# Reading an antibody interface on a YCII-related protein

The binder covers a largely helical surface of a YCII-related domain-containing protein from Mycoplasmatota, where charged side chains mix with hydrophobic ones beside short stretches of strand and loop.

Target sequence: MKTFIYQLKLDPRLYDNHAWTDEGKKAVECHYIRLKEDFEKGIIIHVGRTEDPTYDGFGIVVFNALSIEEAKAYMLDDPAVKGGQMTAKVFPYKQAFHQ

Starting antibody Fv: VH: EVKLVESGEGLVKPGGSLKLSCAASGFTFSDYYMSWVRQTPEKRLDWVAYIRGAPGLSYYADTVKGRFTISRDNARNTLYLQMSSLKSEDTAMYYCTRQNVEDDQLVMDVWGTGTTVTVSS VL: DIVMTQSQKFMSTSVGDRVSVTCKASQNVNNYLAWYQQKSGQSPKVVIYSISNRFSGVPDRFTGSGSGTDFTLTISNVQSEDLAEYFCHQDYGTPRTFGGGTKLEIK

A model of the two together, with the target as the first chain:
Amino acid sequence: MKTFIYQLKLDPRLYDNHAWTDEGKKAVECHYIRLKEDFEKGIIIHVGRTEDPTYDGFGIVVFNALSIEEAKAYMLDDPAVKGGQMTAKVFPYKQAFHQ
Amino acid sequence: EVKLVESGEGLVKPGGSLKLSCAASGFTFSDYYMSWVRQTPEKRLDWVAYIRGAPGLSYYADTVKGRFTISRDNARNTLYLQMSSLKSEDTAMYYCTRQNVEDDQLVMDVWGTGTTVTVSS
Amino acid sequence: DIVMTQSQKFMSTSVGDRVSVTCKASQNVNNYLAWYQQKSGQSPKVVIYSISNRFSGVPDRFTGSGSGTDFTLTISNVQSEDLAEYFCHQDYGTPRTFGGGTKLEIK
């Protein structure tokens, strides 16, 4: 088992509150629920996001997978990525220090 | 050659159990999500379940949740479907499939030959 | 569940013709739309993914089009080996779902 991170960026258009749709809000809600459930199952090590209200903000998902290919499949299955509210990139990741 | 071969066909009575296997070859099995898709006698395709390469995460169609268990043995390159509390509507040809990333989209790019499950009194 | 509807259960055509198979999703599936071909006695295989991308080895006469909820698989210059059933499939929502199929018959 190896550690990976995927970084999430909100689509720049969604920093305008008028650009949100009900479908988009639901996709982000499903994204949150999925991450919470997978964290509770021990698959995810850490989920967080910046609290910066600007488009410099980002989120992260630190998780375990067997390979980069398997990790990429997990990222691509994210409801907010599929819905287009967020873009994402996955990387091999080393946890140097953690509590 | 990438190849998937199902086995475990059977005729069972309602309430019975059956375990299907899928032998994989020609690729690094643990790198791929695997799934089961079934085809009813009416030729309708129903997605049943998927499992990631790493253990601990699987998802089921509501119609089979609590009755079917998808699992894998990465050392043996084998996917399984344990079926219990079988119903007549579970009668189908069961295919295992490989999920591959094509241009950032998951695609069922390899299908097995299928194995038949018949549930009748 | 996202319902995928293929309104034509059967279509008949001749070699050399152009035929279009349609698929309608009950909600927006973005570009998570694929087409599967199943010949008699065989397992399905993917021919189109992401609405319009041909899978490796699929002839140029297969084209996919559409957006959002309305999708079309077009086969130009139909050949006898195109005799099959065609299914649309969405991988946007959970559960993943297939259309009911369209059987293409070739005279």
């Amino acid at each position: 088992m190896k550690t990976f991170i995927y970084q999430l960026k909100l689509d720049p258009r969604l920093y305008d509150n008028h650009a949100w749709t009900d479908e988009g809000k639901k996709a982000v809600e499903c994204h949150y629920i999925r991450l919470k459930e997978d964290f509770e199952k021990g698959i995810i090590i850490h989920v967080g996001r910046t609290e910066d209200p600007t488009y410099d903000g980002f989120g992260i998902v630190v998780f375990n997978a067997l390979s980069i290919e398997e990790a990429k499949a997990y990222m691509l299955d994210d409801p907010a990525v599929k819905g287009g509210q967020m873009t994402a990139k996955v990387f091999p990741y080393k946890q140097a220090f953690h509590q | 050659e990438v190849k998937l071969v199902e086995s475990g066909e059977g005729l069972v009575k309602p309430g019975g159990s059956l375990k299907l296997s899928c032998a994989a070859s020609g690729f690094t099995f643990s790198d791929y999500y695997m799934s089961w898709v079934r085809q009813t006698p009416e030729k309708r395709l129903d997605w049943v379940a998927y499992i990631r390469g790493a253990p601990g995460l699987s998802y089921y169609a509501d119609t089979v949740k609590g009755r079917f268990t998808i699992s894998r043995d990465n050392a043996r390159n084998t996917l399984y479907l344990q079926m219990s509390s079988l119903k007549s509507e579970d009668t189908a040809m069961y295919y295992c499939t490989r999920q591959n990333v094509e241009d950032d989209q998951l695609v069922m790019d390899v299908w097995g030959t299928g194995t038949t499950v018949t549930v009748s009194s | 569940d996202i319902v995928m509807t293929q309104s034509q259960k059967f279509m008949s055509t001749s070699v050399g013709d152009r035929v279009s198979v349609t698929c309608k999703a009950s909600q927006n599936v973005n570009n998570y739309l694929a087409w599967y071909q199943q010949k008699s006695g065989q397992s399905p295989k993917v021919v189109i993914y992401s609405i319009s991308n041909r899978f490796s080895g699929v002839p140029d006469r297969f084209t996919g089009s559409g957006s959002g909820t309305d999708f079309t698989l077009t086969i130009s210059n139909v050949q006898s080996e195109d005799l099959a059933e065609y299914f649309c499939h969405q991988d946007y929502g959970t559960p993943r779902t297939f259309g009911g199929g369209t059987k293409l018959e070739i005279k």

Nothing here is measured: the structures are predicted, and each outcome comes from comparing modelled interfaces.

Binder residues are marked heavy or light and numbered sequentially along each chain, not by an antibody scheme; unmarked residues are the target's. Each mutant is built on and compared with the reference, the best design so far.

## Heavy CDR-H2 and the central helix

Problem: Heavy Y59, in CDR-H2, has no lasting contact with the target. What follows from Y to R at position 59?

Solution: Predicted affinity rises, and this mutant becomes the reference. Heavy R59 forms a salt bridge with D38, though it lies near the positive R34 and K41, and heavy R52 gains contact with Y74. Either the new charge pair or a local adjustment on losing tyrosine could be responsible.

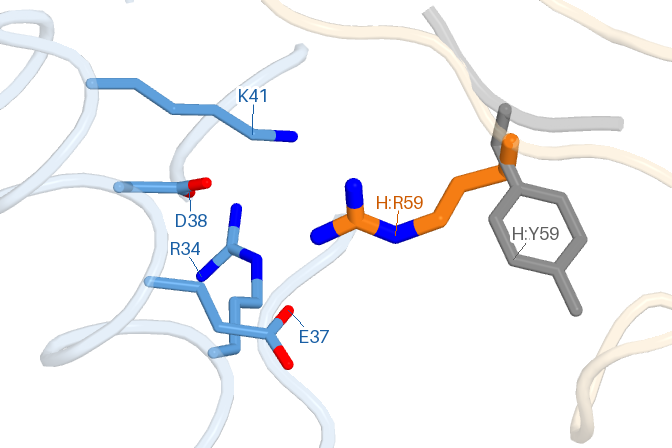
Heavy Y to R at position 59 near R34, E37, D38 and K41, with the old side chain gray, the new one orange and target residues blue. The close-ups each come from a single predicted structure, whose polar contacts are dashed; a bond that most other predictions lack is treated as absent in the text.

Problem: Heavy Y50 hydrogen-bonds to D77, and heavy G56 grazes K41 and I43. What happens with Y to R at position 50 and G to F at position 56?

Solution: The pair is predicted to impair binding. Heavy R50 makes a salt bridge with D77, but heavy F56 only skims I43, and heavy G53 loses its backbone hydrogen bond to E70. A shifted loop may outweigh the new bridge.

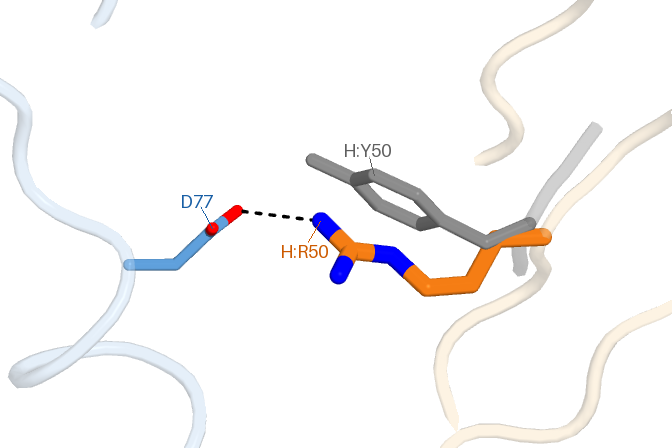
Heavy Y to R at position 50, with D77.

Problem: Heavy Y33 in CDR-H1 rests against A73, and heavy V101 in CDR-H3 against L76. How do Y to L at position 33 and V to I at position 101 fare?

Solution: This mutant is more likely to bind, by the model, and becomes the reference. Heavy L33 makes no persistent contact, while heavy I101 spans K72, A73 and L76. The longer side chain plausibly covers the helix better, though neither substitution is tested alone.

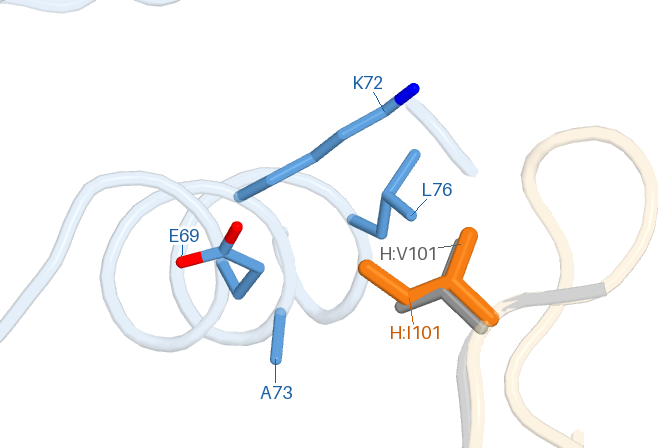
Heavy V to I at position 101, with E69, K72, A73 and L76.

Problem: Heavy R52 forms a salt bridge with E70, hydrogen-bonds to the N64 backbone and lies against Y74. The backbone of heavy G53 also bonds to E70. What comes of R to K at position 52 with G to L at position 53?

Solution: Predicted affinity falls sharply, and the model cannot place the binder reliably. Lysine keeps the charge but lacks arginine's broad hydrogen-bonding group, and leucine may crowd the loop; either could contribute.

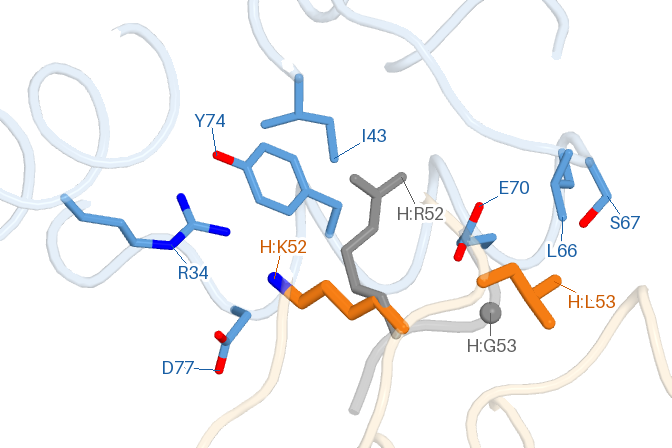
Heavy R to K at position 52 and G to L at position 53, with target residues including E70 and Y74.

Problem: Heavy G53 meets E70 through its backbone. What does G to Y at position 53 do alone?

Solution: The mutant is far less likely to bind, by the model, and no dependable complex emerges. The loop probably needs glycine's small size or backbone freedom here.

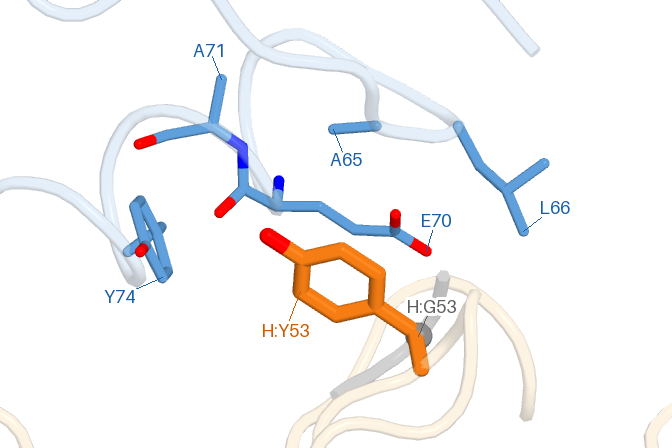
Heavy G to Y at position 53, with A65, L66, E70, A71 and Y74.

Problem: Heavy D104, in CDR-H3, forms a salt bridge with K72 and touches L76. What is the effect of D to N at position 104?

Solution: Predicted affinity is about level, so the reference stays. Heavy N104 hydrogen-bonds to K72 and still touches L76, suggesting that a neutral polar group suffices.

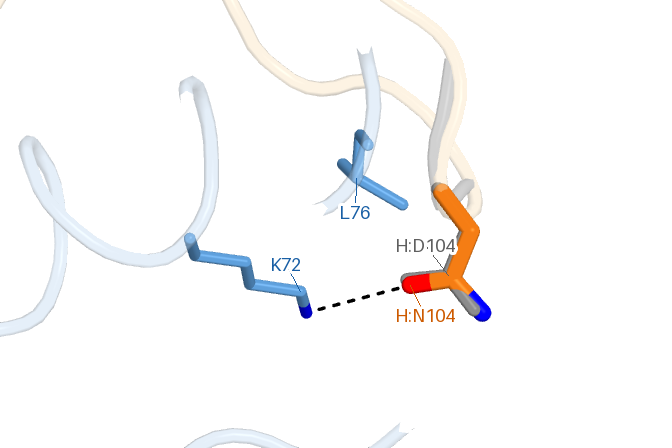
Heavy D to N at position 104, with K72 and L76.

Problem: Heavy R52 engages N64, E70 and Y74, heavy A54 bonds to E70 through its backbone, and both heavy A54 and heavy P55 touch M1. What about R to S at position 52, A to M at position 54 and P to Y at position 55?

Solution: Together they are predicted to impair binding severely, leaving the binder's placement uncertain. Serine probably cannot replace arginine's reach, and the bulkier neighbours may distort the turn.

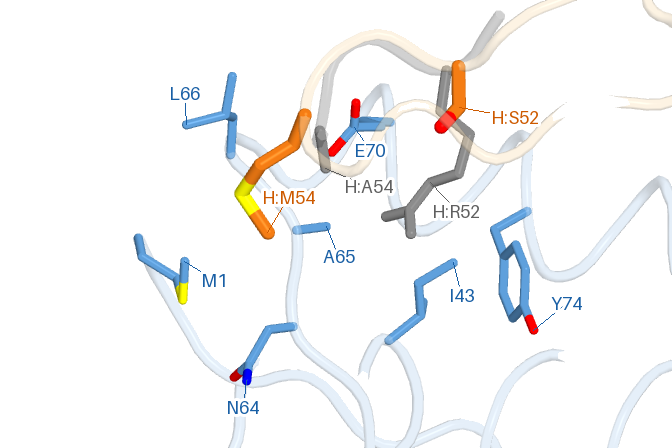
Heavy A to M at position 54 and R to S at position 52, with target residues including M1, N64, E70 and Y74.

## The heavy loop margins and light CDR-L3

Problem: Heavy S58 only brushes K41. Where does S to L at position 58 lead?

Solution: Predicted affinity falls. Heavy L58 likewise just brushes K41, and heavy R52 adds packing against E70. These contacts do not explain the decline.

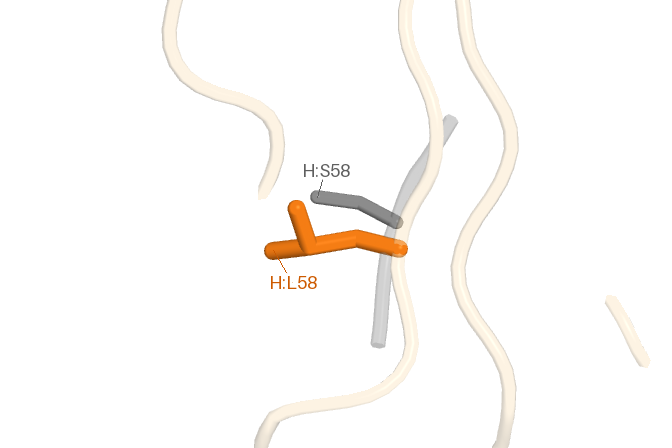
Heavy S to L at position 58, with no target residue near enough to draw.

Problem: Heavy S30 grazes L66 and E70, heavy S58 grazes K41, and heavy L106 sits against A73. What results from S to N at position 30, S to E at position 58 and L to V at position 106?

Solution: By the model, binding becomes much less likely. Heavy N30 only skims L66, heavy E58 and heavy V106 make no lasting contact, and heavy D31 loses S67 and E69. Valine may be too short for A73, but the blame cannot be divided.

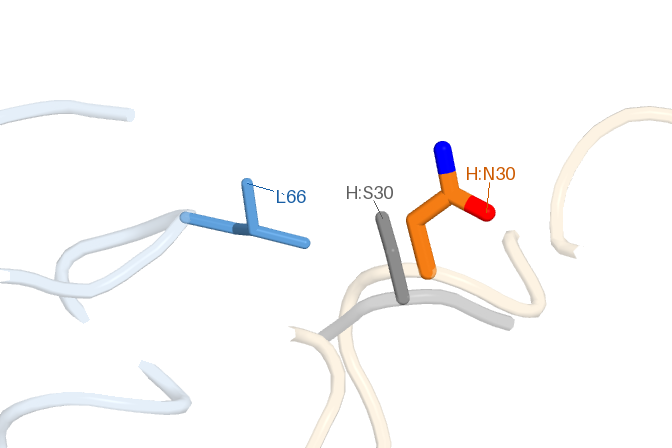
Heavy S to N at position 30, with L66.

Problem: Heavy G56 brushes K41 and I43. Light D91, in CDR-L3, holds K82 by a salt bridge and a backbone hydrogen bond, while lying near the like-charged D77. How do heavy G to I at position 56 and light D to V at position 91 fare?

Solution: Predicted affinity drops steeply. Light V91 keeps the backbone bond but loses the bridge, and heavy I56 hardly reaches I43. Removing the counter-charge for K82 is a plausible cause, as is stiffening CDR-H2.

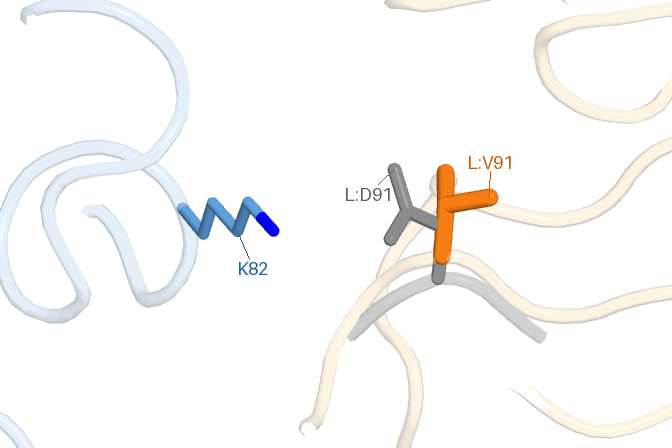
Light D to V at position 91, with K82.

## Heavy loops around S67 and E70

Problem: Heavy G53 makes its backbone hydrogen bond to E70. What follows from G to E at position 53?

Solution: The substitution is predicted to impair binding greatly, with no trustworthy arrangement of the complex. Glutamate could repel E70, but tyrosine's similar result points to the loss of glycine itself.

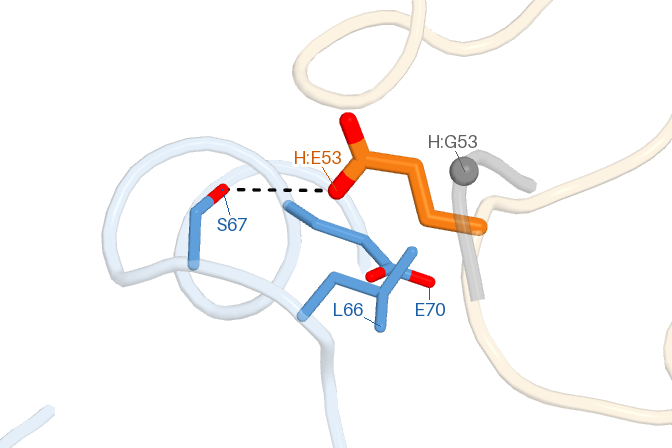
Heavy G to E at position 53, with L66, S67 and E70.

Problem: Heavy D31 hydrogen-bonds to S67 and touches the like-charged E69, heavy R59 pairs with D38, and heavy L106 meets A73. What happens with D to N at position 31, R to K at position 59 and L to H at position 106?

Solution: The model finds this mutant far less likely to bind. Heavy N31 keeps S67 and E69, heavy K59 pairs with E37, and heavy H106 moves to L76. Heavy I101 loses K72 and L76, and heavy G53 loses E70, so disturbed packing may be the cost.

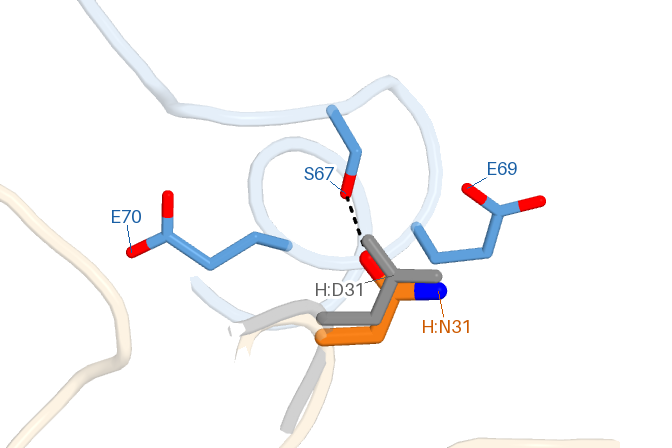
Heavy D to N at position 31, with S67, E69 and E70.

Problem: Heavy S30 grazes L66 and E70, heavy Y50 bonds to D77, and heavy I101 covers K72, A73 and L76. What comes of S to H at position 30, Y to N at position 50 and I to L at position 101?

Solution: Predicted affinity declines. Heavy H30 settles against L66 and heavy L101 keeps the same partners, but heavy N50 no longer reaches D77 and heavy L106 leaves A73. Those losses may account for the result.

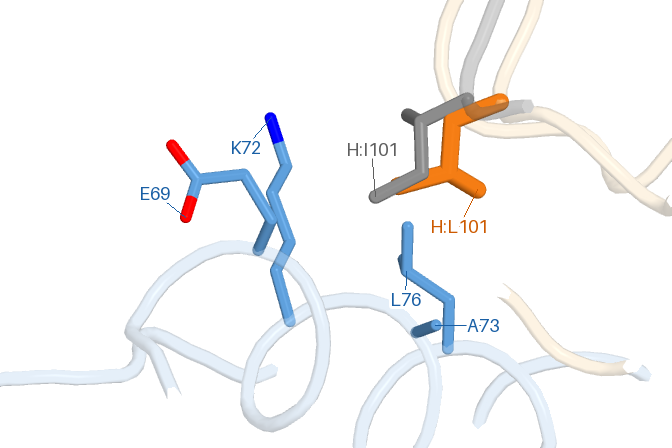
Heavy I to L at position 101, with E69, K72, A73 and L76.

Problem: Heavy D31 contacts S67 and E69, heavy G53 bonds to E70, and heavy G56 skims K41 and I43. What about D to N at position 31, G to I at position 53 and G to F at position 56?

Solution: A large fall in affinity is predicted. Heavy I53 keeps the backbone bond and presses against L66 and E70, while heavy N31 and heavy F56 lack stable contacts. Heavy R52 leaves N64 and E70 for D77, which light R96 loses. Added bulk seems to displace the polar network.

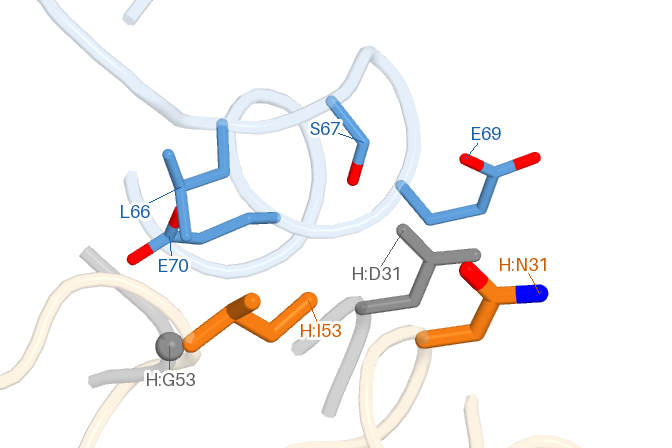
Heavy G to I at position 53 and D to N at position 31, with L66, S67, E69 and E70.

## Charged contacts across the helices

Problem: Heavy Y32 has no regular target partner. Heavy R59 pairs with D38 near R34 and K41, and heavy D104 pairs with K72 and touches L76. How do Y to H at position 32, R to P at position 59 and D to N at position 104 fare?

Solution: The combination is predicted to improve binding and becomes the reference. Heavy H32 and heavy P59 make no lasting contact, heavy N104 hydrogen-bonds to K72, and heavy L57 shifts from I43 and Y74 to E37 and K41. The D38 bridge is evidently dispensable. Since heavy N104 alone made little difference, loop shape or relief of repulsion may matter, but the contacts do not settle it.

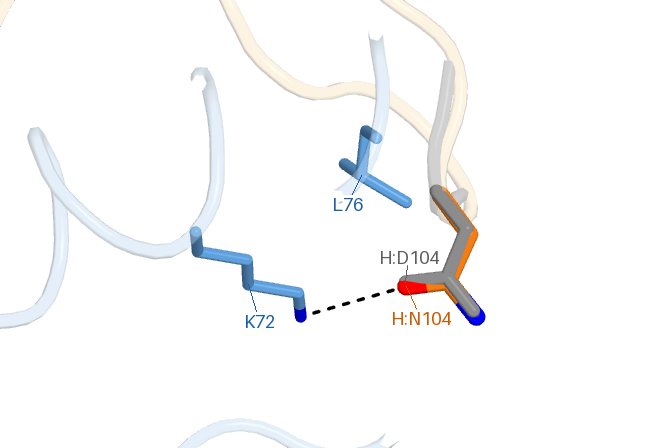
Heavy D to N at position 104, with K72 and L76.

Problem: Heavy R52 engages E70, Y74 and the N64 backbone. What does R to H at position 52 do?

Solution: Binding is less likely, by the model. Heavy H52 keeps Y74 and hydrogen-bonds to D77, but gives up N64 and E70. Histidine, shorter and mostly neutral, apparently cannot match arginine's reach and charge.

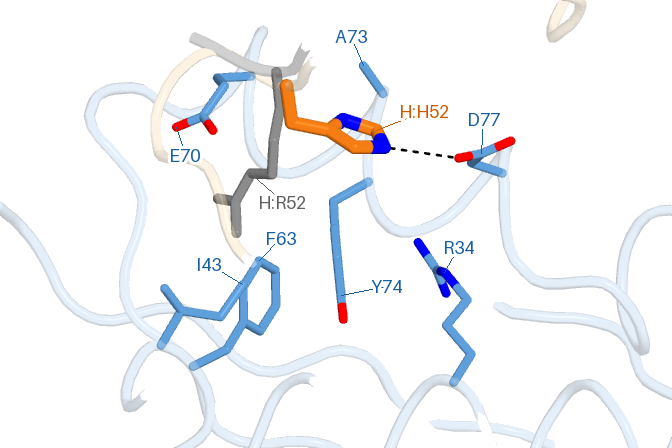
Heavy R to H at position 52, with target residues including E70, Y74 and D77.

Problem: Heavy D31 bonds to S67 and touches E69, while heavy L57 lies against E37 and K41. What results from D to Y at position 31 and L to R at position 57?

Solution: Predicted affinity falls. Heavy R57 keeps both partners and adds a salt bridge with E37, but heavy Y31 merely rests against S67. The added bridge may not repay the lost hydrogen bond and E69 contact.

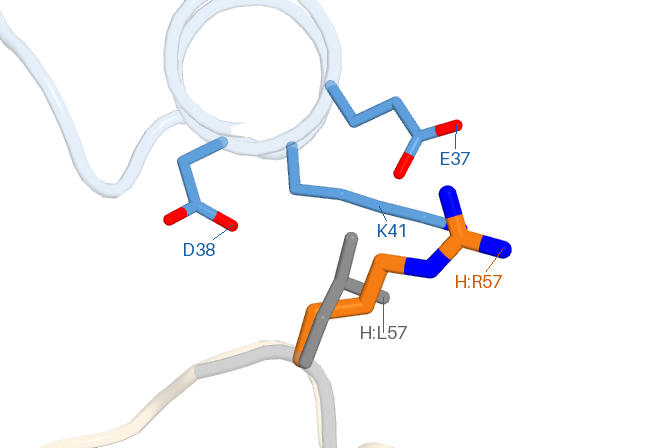
Heavy L to R at position 57, with E37, D38 and K41.

Problem: Light R96, in CDR-L3, forms a salt bridge with D77 and sits near the positive K82. What is the effect of R to Q at position 96?

Solution: The model makes binding far less likely and finds no convincing placement. Pairing with D77 probably matters more than any repulsion from K82.

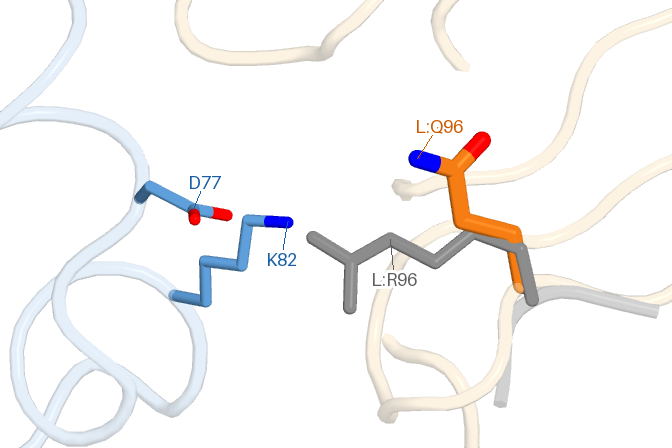
Light R to Q at position 96, overlaid on the earlier design's pose, with D77 and K82.

## The whole interface

The best design is the mutant that introduced heavy H32, P59 and N104, and it also retains heavy L33 and I101. Its modelled interface is confident, and its predicted affinity is far above that of the start.

Final sequence: VH: EVKLVESGEGLVKPGGSLKLSCAASGFTFSDHLMSWVRQTPEKRLDWVAYIRGAPGLSPYADTVKGRFTISRDNARNTLYLQMSSLKSEDTAMYYCTRQNIEDNQLVMDVWGTGTTVTVSS VL: DIVMTQSQKFMSTSVGDRVSVTCKASQNVNNYLAWYQQKSGQSPKVVIYSISNRFSGVPDRFTGSGSGTDFTLTISNVQSEDLAEYFCHQDYGTPRTFGGGTKLEIK

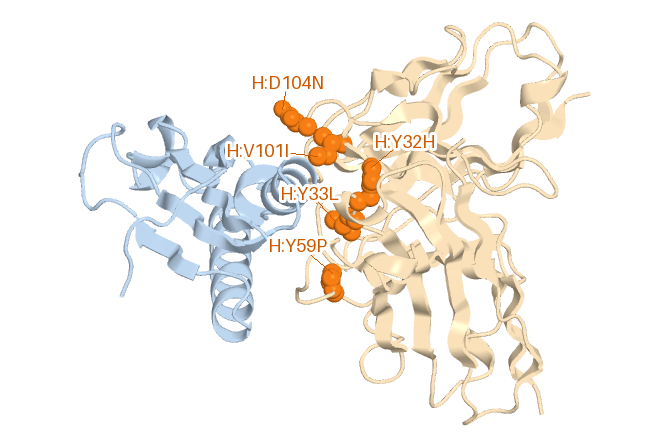
The final complex, with the target pale blue, the binder pale orange and side chains that differ from the start as orange spheres.

The predictions favor arginine at heavy 52 for E70 and the N64 backbone, glycine beside it at heavy 53, and arginine at light 96 for D77. Single substitutions support each of these.

Less directly, they favor heavy Y50 bonding to D77, heavy D31 bonding to S67, and light D91 pairing with K82. The patch around A73 and L76 appears to suit aliphatic side chains such as heavy I101 and L106, while K72 accepts either aspartate or asparagine at heavy 104.

The models argue against bulk at heavy 53, against leucine at heavy 58 and, more tentatively, against large side chains at heavy 54 to 56. An extra salt bridge offers no assurance of better predicted binding, especially if the contacts around E70 and D77 are disturbed.